Editing a nanobody against an archaeal DUF2203 domain-containing protein

The target is a DUF2203 domain-containing protein from Archaea: MTRVYFSVQEANDLIKKIKPQVDKLFELNEQLHLLDNTKIEFDDDSTKSFLLEVELNKNFHEKNVELYTLLGDLIEQGCIVRDLDKMEINFYSKHDKKEILLCWKPSEEQILYWHYLGEDPEKKKSVKQLREEKIDALKKLV

The starting nanobody, numbered sequentially along its chain: QVQLQESGGGLVQAGGSLRLSCAASGNISLLLEMGWYRQAPGKEREFVAAINIFQRTEYADSVKGRFTISRDNAKNTVYLQMNSLKPEDTAVYYCASAVGDYWGQGTQVTVSS

Structure prediction before any mutation:
Amino acid sequence: MTRVYFSVQEANDLIKKIKPQVDKLFELNEQLHLLDNTKIEFDDDSTKSFLLEVELNKNFHEKNVELYTLLGDLIEQGCIVRDLDKMEINFYSKHDKKEILLCWKPSEEQILYWHYLGEDPEKKKSVKQLREEKIDALKKLV
Amino acid sequence: QVQLQESGGGLVQAGGSLRLSCAASGNISLLLEMGWYRQAPGKEREFVAAINIFQRTEYADSVKGRFTISRDNAKNTVYLQMNSLKPEDTAVYYCASAVGDYWGQGTQVTVSS
């Protein structure tokens, strides 16, 4: 399969569609961190304490299955989940024949930033400076 | 927190084959997608192939049908089988994470005519 490159417009259209899935993904990640950081100490080995521990472990695994299912669905649609904890999503694109990343956080209504592949994310640039017509022309050649 | 180490490069005649390997270590939970890039002297680095943990693959048009990427999730190792090599494939090949946060040091592939 050839790598799919998004224009800014194509990425903006996609994030409107997938935003609920992305919100759920990051919600599940937060819930899993809370469960992972919680120690459960029981003073006894009663059946009641054991059954509670079993139920908590079941819930943890169910949330992990849901997380990876959503992750697979988002990756298939062209999302790059860059950082689950920082809530960063990227999309492959091109600028001047070079690979770039379009950068999105779910708190933002649209794609605002980009940077070259392998470049420090702190050097991200505004998409207003991006020449979207050139990217659309390159998309027709891919 | 991720280390990538390439191996398998070398000199080969046109029409020959090479198999590159990329072993990953460290915090490998960050490696949902891994890929290969290459850079020839005086040219920009370019995408070659990528594979995710679900075994889905992507190829540049220039290598499609000649190169095959594969992934052993148990060993956290990605392979690039390069067949029907051409002098134009001469480059340093880099293993990388999907977004380029982590890169190996590169392995030289030289294809003689």

All structures and outcomes here are computed rather than measured, with changes in binding judged by how a structure prediction model scores each variant's interface.

The first design, T57M+E58P+G100F, scores below the starting nanobody. In the binder's CDR2 loop, Glu58 forms a salt bridge with target Arg3. Proline rests against target Met1, Thr2 and Arg3 but has no charge to offer, which may explain the drop. Met57 only grazes Met1, as threonine did, and Phe100 in CDR3 finds no steady partner. The start remains the running best.

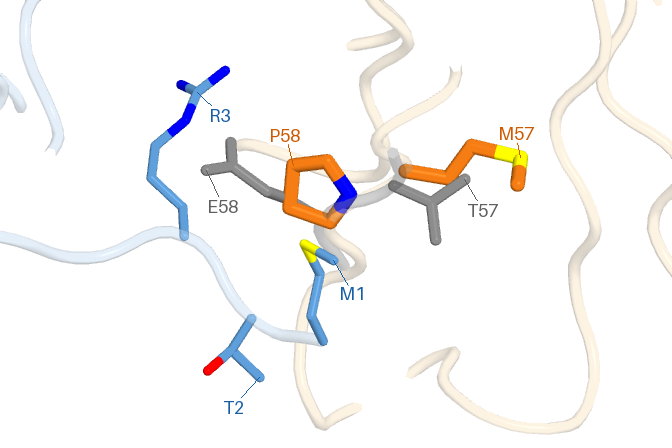
E58P and T57M beside target Met1, Thr2 and Arg3, with old side chains gray, new ones orange and target residues blue. Here and below, any dashes link polar atoms that lie close in one sampled model; the text counts only contacts that most of the models share.

With E33F+A98S+G100L, predicted binding is much weaker. Beforehand, the backbone of binder Ala98 hydrogen-bonds to target Tyr92, Glu33 in CDR1 brushes the same tyrosine, and Gly100 lies lightly against target Leu117 and Gly118. The variant cannot be placed with confidence, so there are no new contacts to interpret. Crowding by the larger side chains is one possibility.

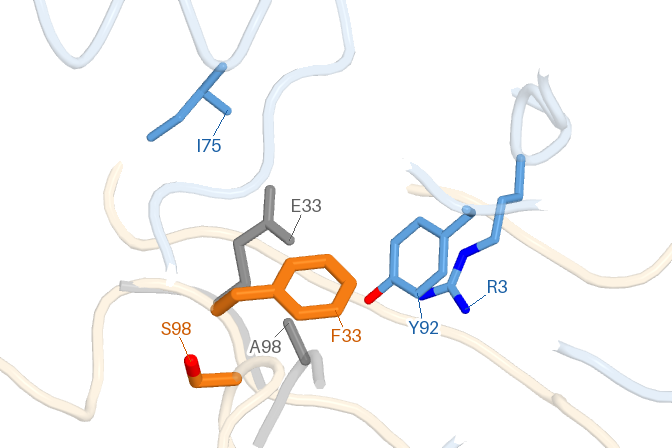
E33F and A98S, laid onto the earlier pose, near target Arg3, Ile75 and Tyr92.

G100Y alone is inferior by the score. The tyrosine hydrogen-bonds to target Arg3 and packs against Leu117, while framework Tyr37 gains a hydrogen bond to target Glu99. These added contacts do not explain the decline. Glycine allows backbone shapes that other residues resist, and CDR3 may need that freedom.

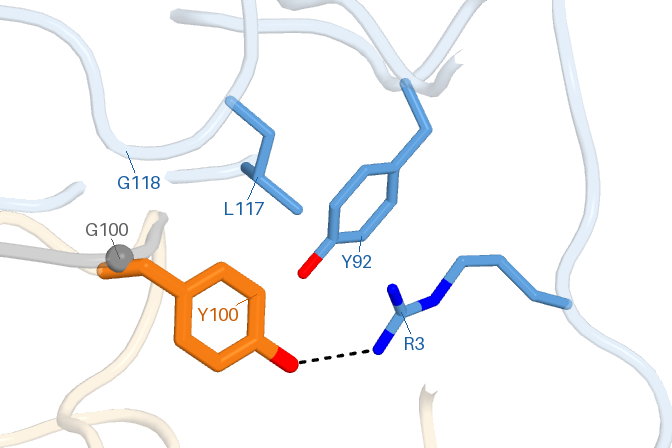
G100Y with target Arg3, Tyr92, Leu117 and Gly118.

The predicted effect of V99K is strongly negative. Binder Val99 sits against Ile80, Arg82 and Leu101 on the target's strands, and with lysine no reliable pose emerges. A positive charge probably fits poorly between two hydrophobic side chains and an arginine.

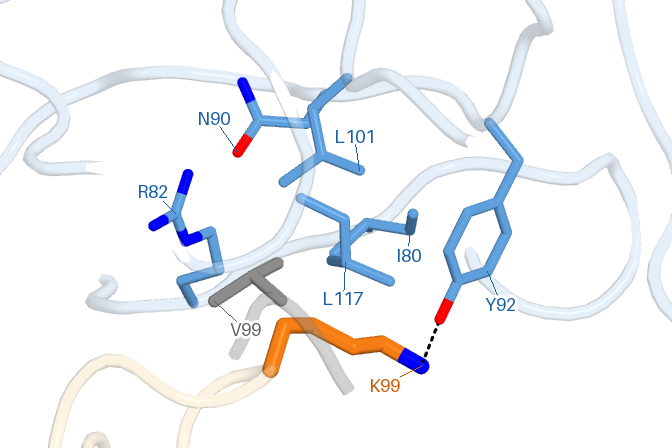
V99K among target Ile80, Arg82, Tyr92 and Leu101.

L32S+F54D+Y59F scores far below the running best and leaves the docking uncertain. Binder Leu32 and Phe54 normally cover a target helix at Leu71, Gly72 and Ile75, and small polar replacements would likely leave that greasy surface uncovered. Binder Tyr59 bonds to target Met1 through its backbone, which phenylalanine could in principle still do.

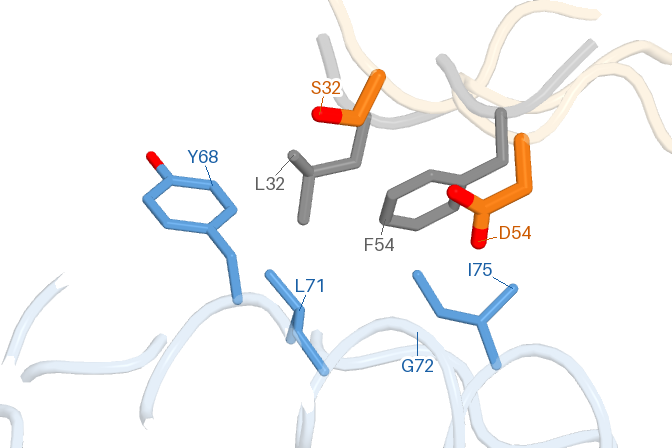
F54D and L32S, laid onto the earlier pose, beside target Tyr68, Leu71, Gly72 and Ile75.

For F54H+Y59F+A98G+V99I, predicted binding is far weaker, again without a trustworthy pose. Histidine puts a more polar ring against the target helix, while the CDR3 edits alter the residues touching target Tyr92, Ile80, Arg82 and Leu101. With both sites changed together, no single edit can be blamed.

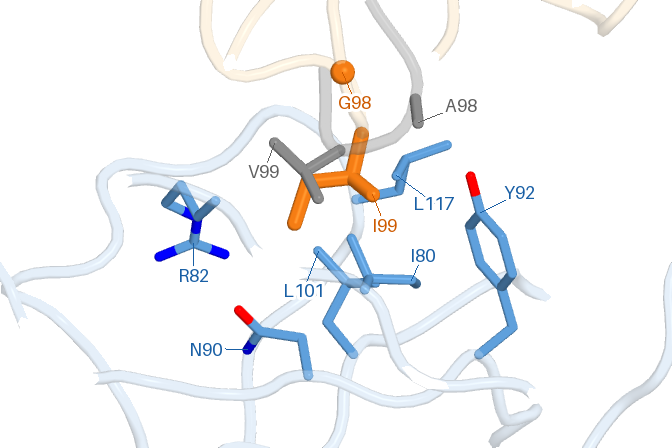
V99I and A98G near target Ile80, Arg82, Tyr92 and Leu101.

L31P+Q55L+R56N+E58D scores below the running best. Binder positions 31 and 55 have no stable contact before or after, and Asp58 keeps the salt bridge to target Arg3. Asn56 gives up arginine's salt bridge to target Glu76 and leans on Met1. The binder shifts, losing Tyr59's backbone bond but gaining packing at target Arg82 and Gly118, so the cause is unclear.

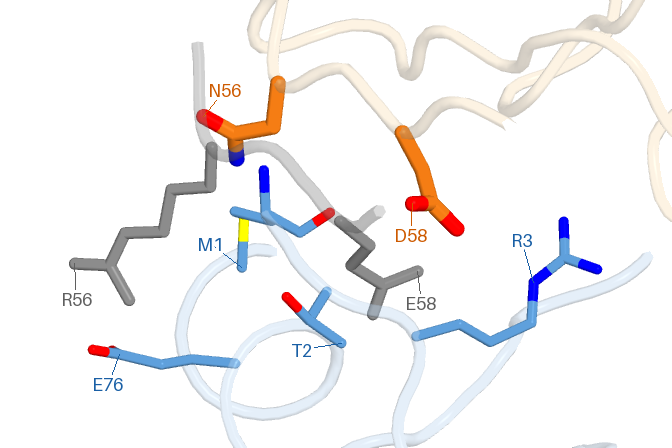
E58D and R56N with target Met1, Arg3 and Glu76.

A98N+D101S is superior by the score and becomes the running best. Binder residue 98 trades its bond to target Tyr92 for packing and hydrogen bonds at Arg82, including one to that residue's backbone. Ser101 replaces aspartate's salt bridge to Arg82 with a hydrogen bond. As the pose shifts, the backbone of binder Val99 also bonds to Arg82, and framework Tyr37 and Trp103 settle against target Gly118, although Tyr59 lets go of Met1. This hydrogen-bond network may position CDR3 better than the charge pair did.

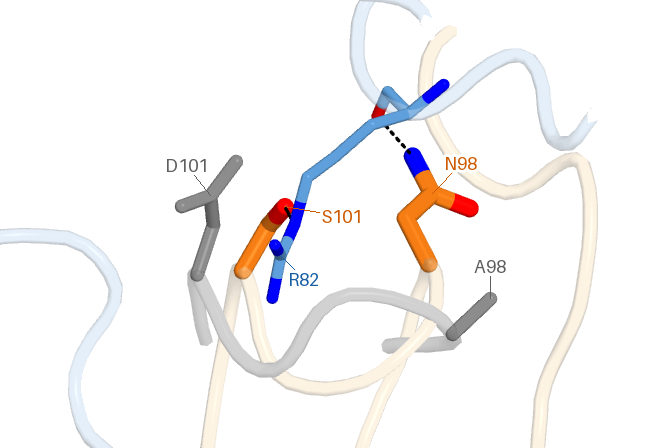
A98N and D101S at target Arg82, with the old binder laid onto the new pose.

N52M+G100R is far inferior by the score, and its placement is unresolved. In the running best, binder Asn52 just reaches target Ile75, and Gly100 skims Arg82 and Pro121. An arginine at 100 could crowd the loop and repel target Arg82, though the methionine may also contribute.

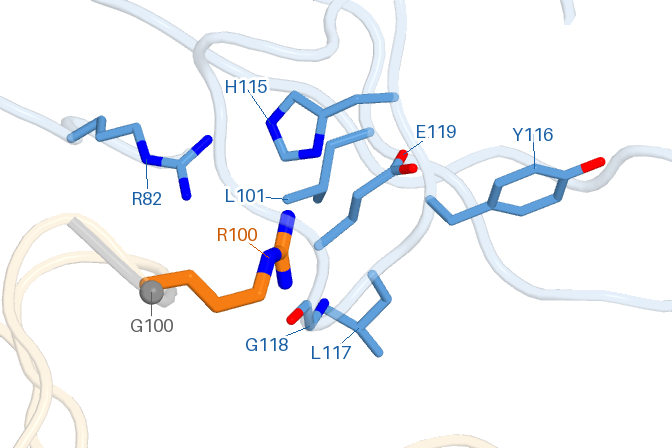
G100R, laid onto the earlier pose, near target Arg82, Leu101, Leu117 and Gly118.

Predicted binding is stronger with L31P+T57P+E58D, and all three edits are carried forward. The contacts hardly change: binder Pro31 has no steady partner, Pro57 grazes target Met1, and Asp58 packs and pairs with Arg3 as glutamate did. Prolines may stiffen the loops in a useful shape. L31P and E58D also appeared in an earlier losing design, so their value cannot be read apart from the edits around them.

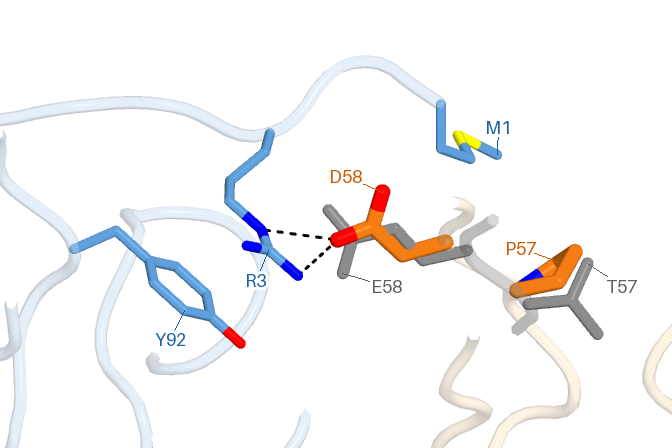
E58D and T57P near target Met1, Arg3 and Tyr92.

L32F+V99P+G100A has a large negative predicted effect and yields no dependable pose. Binder Leu32 now nestles among target Leu71, Val81 and Leu84, where a ring may fit less well. Proline lacks a backbone NH, so it could disrupt the backbone bond from binder residue 99 to target Arg82. Alanine also takes away the flexibility of Gly100.

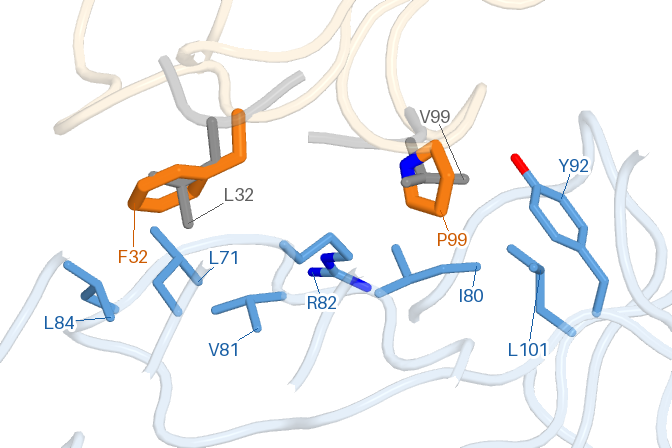
L32F and V99P with target Leu71, Val81, Arg82, Leu84 and Leu101.

With L32D+D58S, predicted binding is weaker. Binder Asp32 loses leucine's hydrophobic contacts, and Ser58 touches target Arg3 without a salt bridge. The pose moves, letting binder Glu33 bond to Arg3 and Tyr92 and Tyr59 rejoin Met1. These gains apparently do not repay the losses, which include framework packing on target Leu117 and Gly118 and Asn98's bond to the Arg82 backbone.

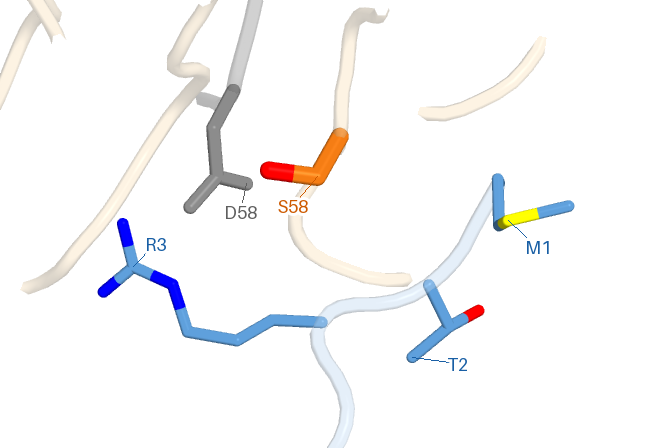
D58S beside target Met1, Thr2 and Arg3.

V99M scores above the running best and replaces it. Valine's packing in this pose is limited to target Leu101, whereas methionine reaches Ile80, Arg82, Tyr92 and Leu101, though binder Ser101 loses its hydrogen bond to Arg82. As a lone edit, it earns the credit. Lysine is similarly long yet scored poorly here, suggesting that extra reach helps when the side chain is nonpolar.

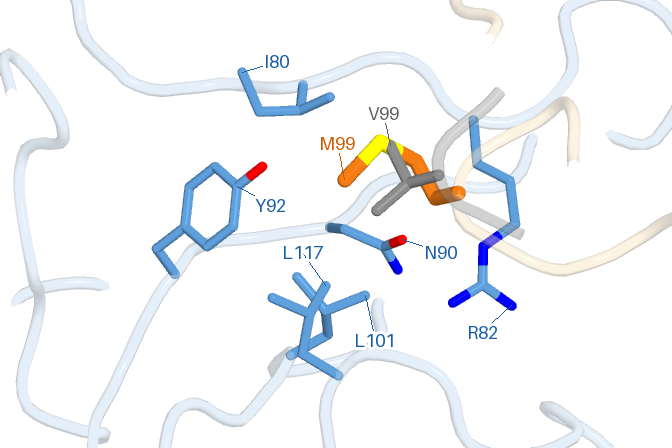
V99M among target Ile80, Arg82, Tyr92 and Leu101.

The predicted effect of I28G+L30I+Q55L+R56Q is positive, making this design the running best. In CDR1, Gly28 gives up isoleucine's packing on target His33, and neighboring Ser29 gains backbone and side-chain hydrogen bonds to target Asp85, perhaps because the loop can bend more freely. Binder Ile30 brushes target Tyr68, and Leu55 has no steady contact. Gln56 exchanges the Glu76 salt bridge for packing on target Met1, so that bridge appears dispensable.

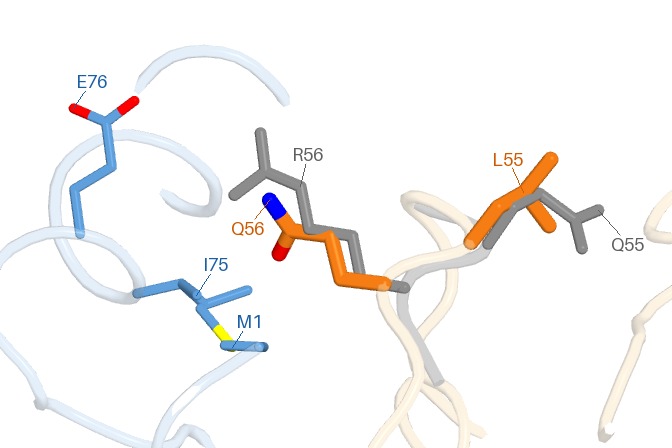
R56Q and Q55L near target Met1, Ile75 and Glu76.

G28D+L32F+F54L+Y102F scores far below the running best. Binder Phe54 spans target Tyr68, Leu71, Gly72 and Ile75, but leucine holds only Ile75. Phe32 keeps target Val81 while swapping Leu71 and Leu84 for Ile75 and Ile80. Asp28 and Phe102 make no lasting contact, Ser29 loses its backbone bond to target Asp85, and framework packing loosens. Thinner coverage of the helix plausibly contributes, despite new contacts from binder Met99 and Ser101.

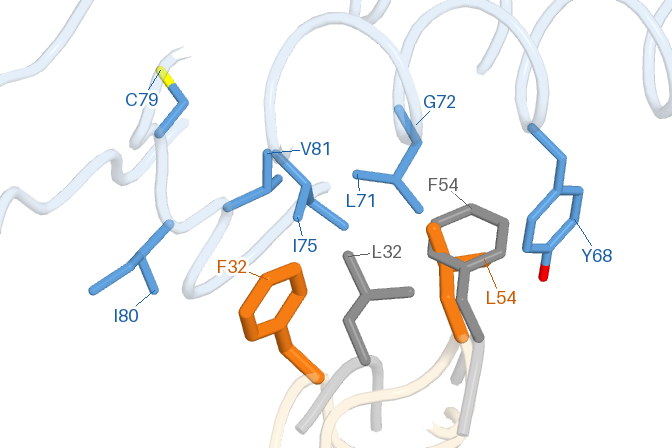
L32F and F54L with target Tyr68, Leu71, Ile75, Ile80 and Val81.

The overall best carries A98N+D101S, L31P+T57P+E58D, V99M and I28G+L30I+Q55L+R56Q. It scores far above the start, with a confidently predicted interface: QVQLQESGGGLVQAGGSLRLSCAASGNGSIPLEMGWYRQAPGKEREFVAAINIFLQPDYADSVKGRFTISRDNAKNTVYLQMNSLKPEDTAVYYCASNMGSYWGQGTQVTVSS

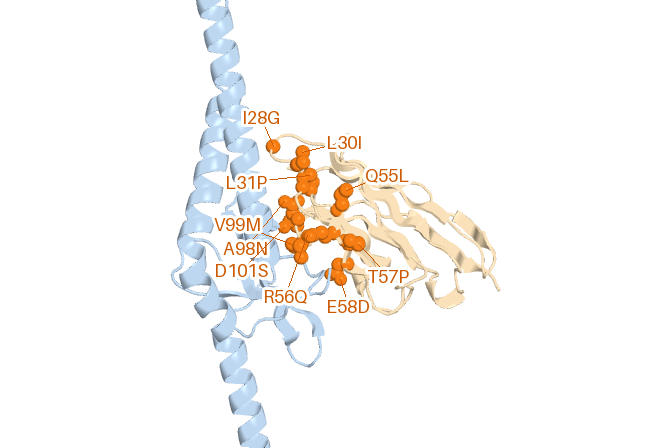
The final complex, with the target pale blue, the binder pale orange and side chains that differ from the start as orange spheres.

The predictions favor a binder that covers two hydrophobic patches on this target. Leucine at binder position 32 and phenylalanine at 54, helped by Ile53, cover the helix from target Tyr68 to Ile75 and nearby Val81 and Leu84. A long nonpolar side chain at 99, methionine among those tried, fills the site formed by target Ile80, Arg82, Tyr92 and Leu101.

Around these patches, the predictions favor an acidic residue at binder position 58 for target Arg3, asparagine at 98 for hydrogen bonds to Arg82 and Asp83, and serine at 29 for Asp85. Framework Tyr37, Phe47 and Trp103 supply aromatic packing at target Leu117 and Gly118. They argue against lysine at 99, polar replacements at 32 or 54, removing the charge at 58, and replacing Gly100. The evidence is most direct at 99 and for tyrosine at 100, where edits were tried alone; the rest is inferred from combined edits and modelled contacts.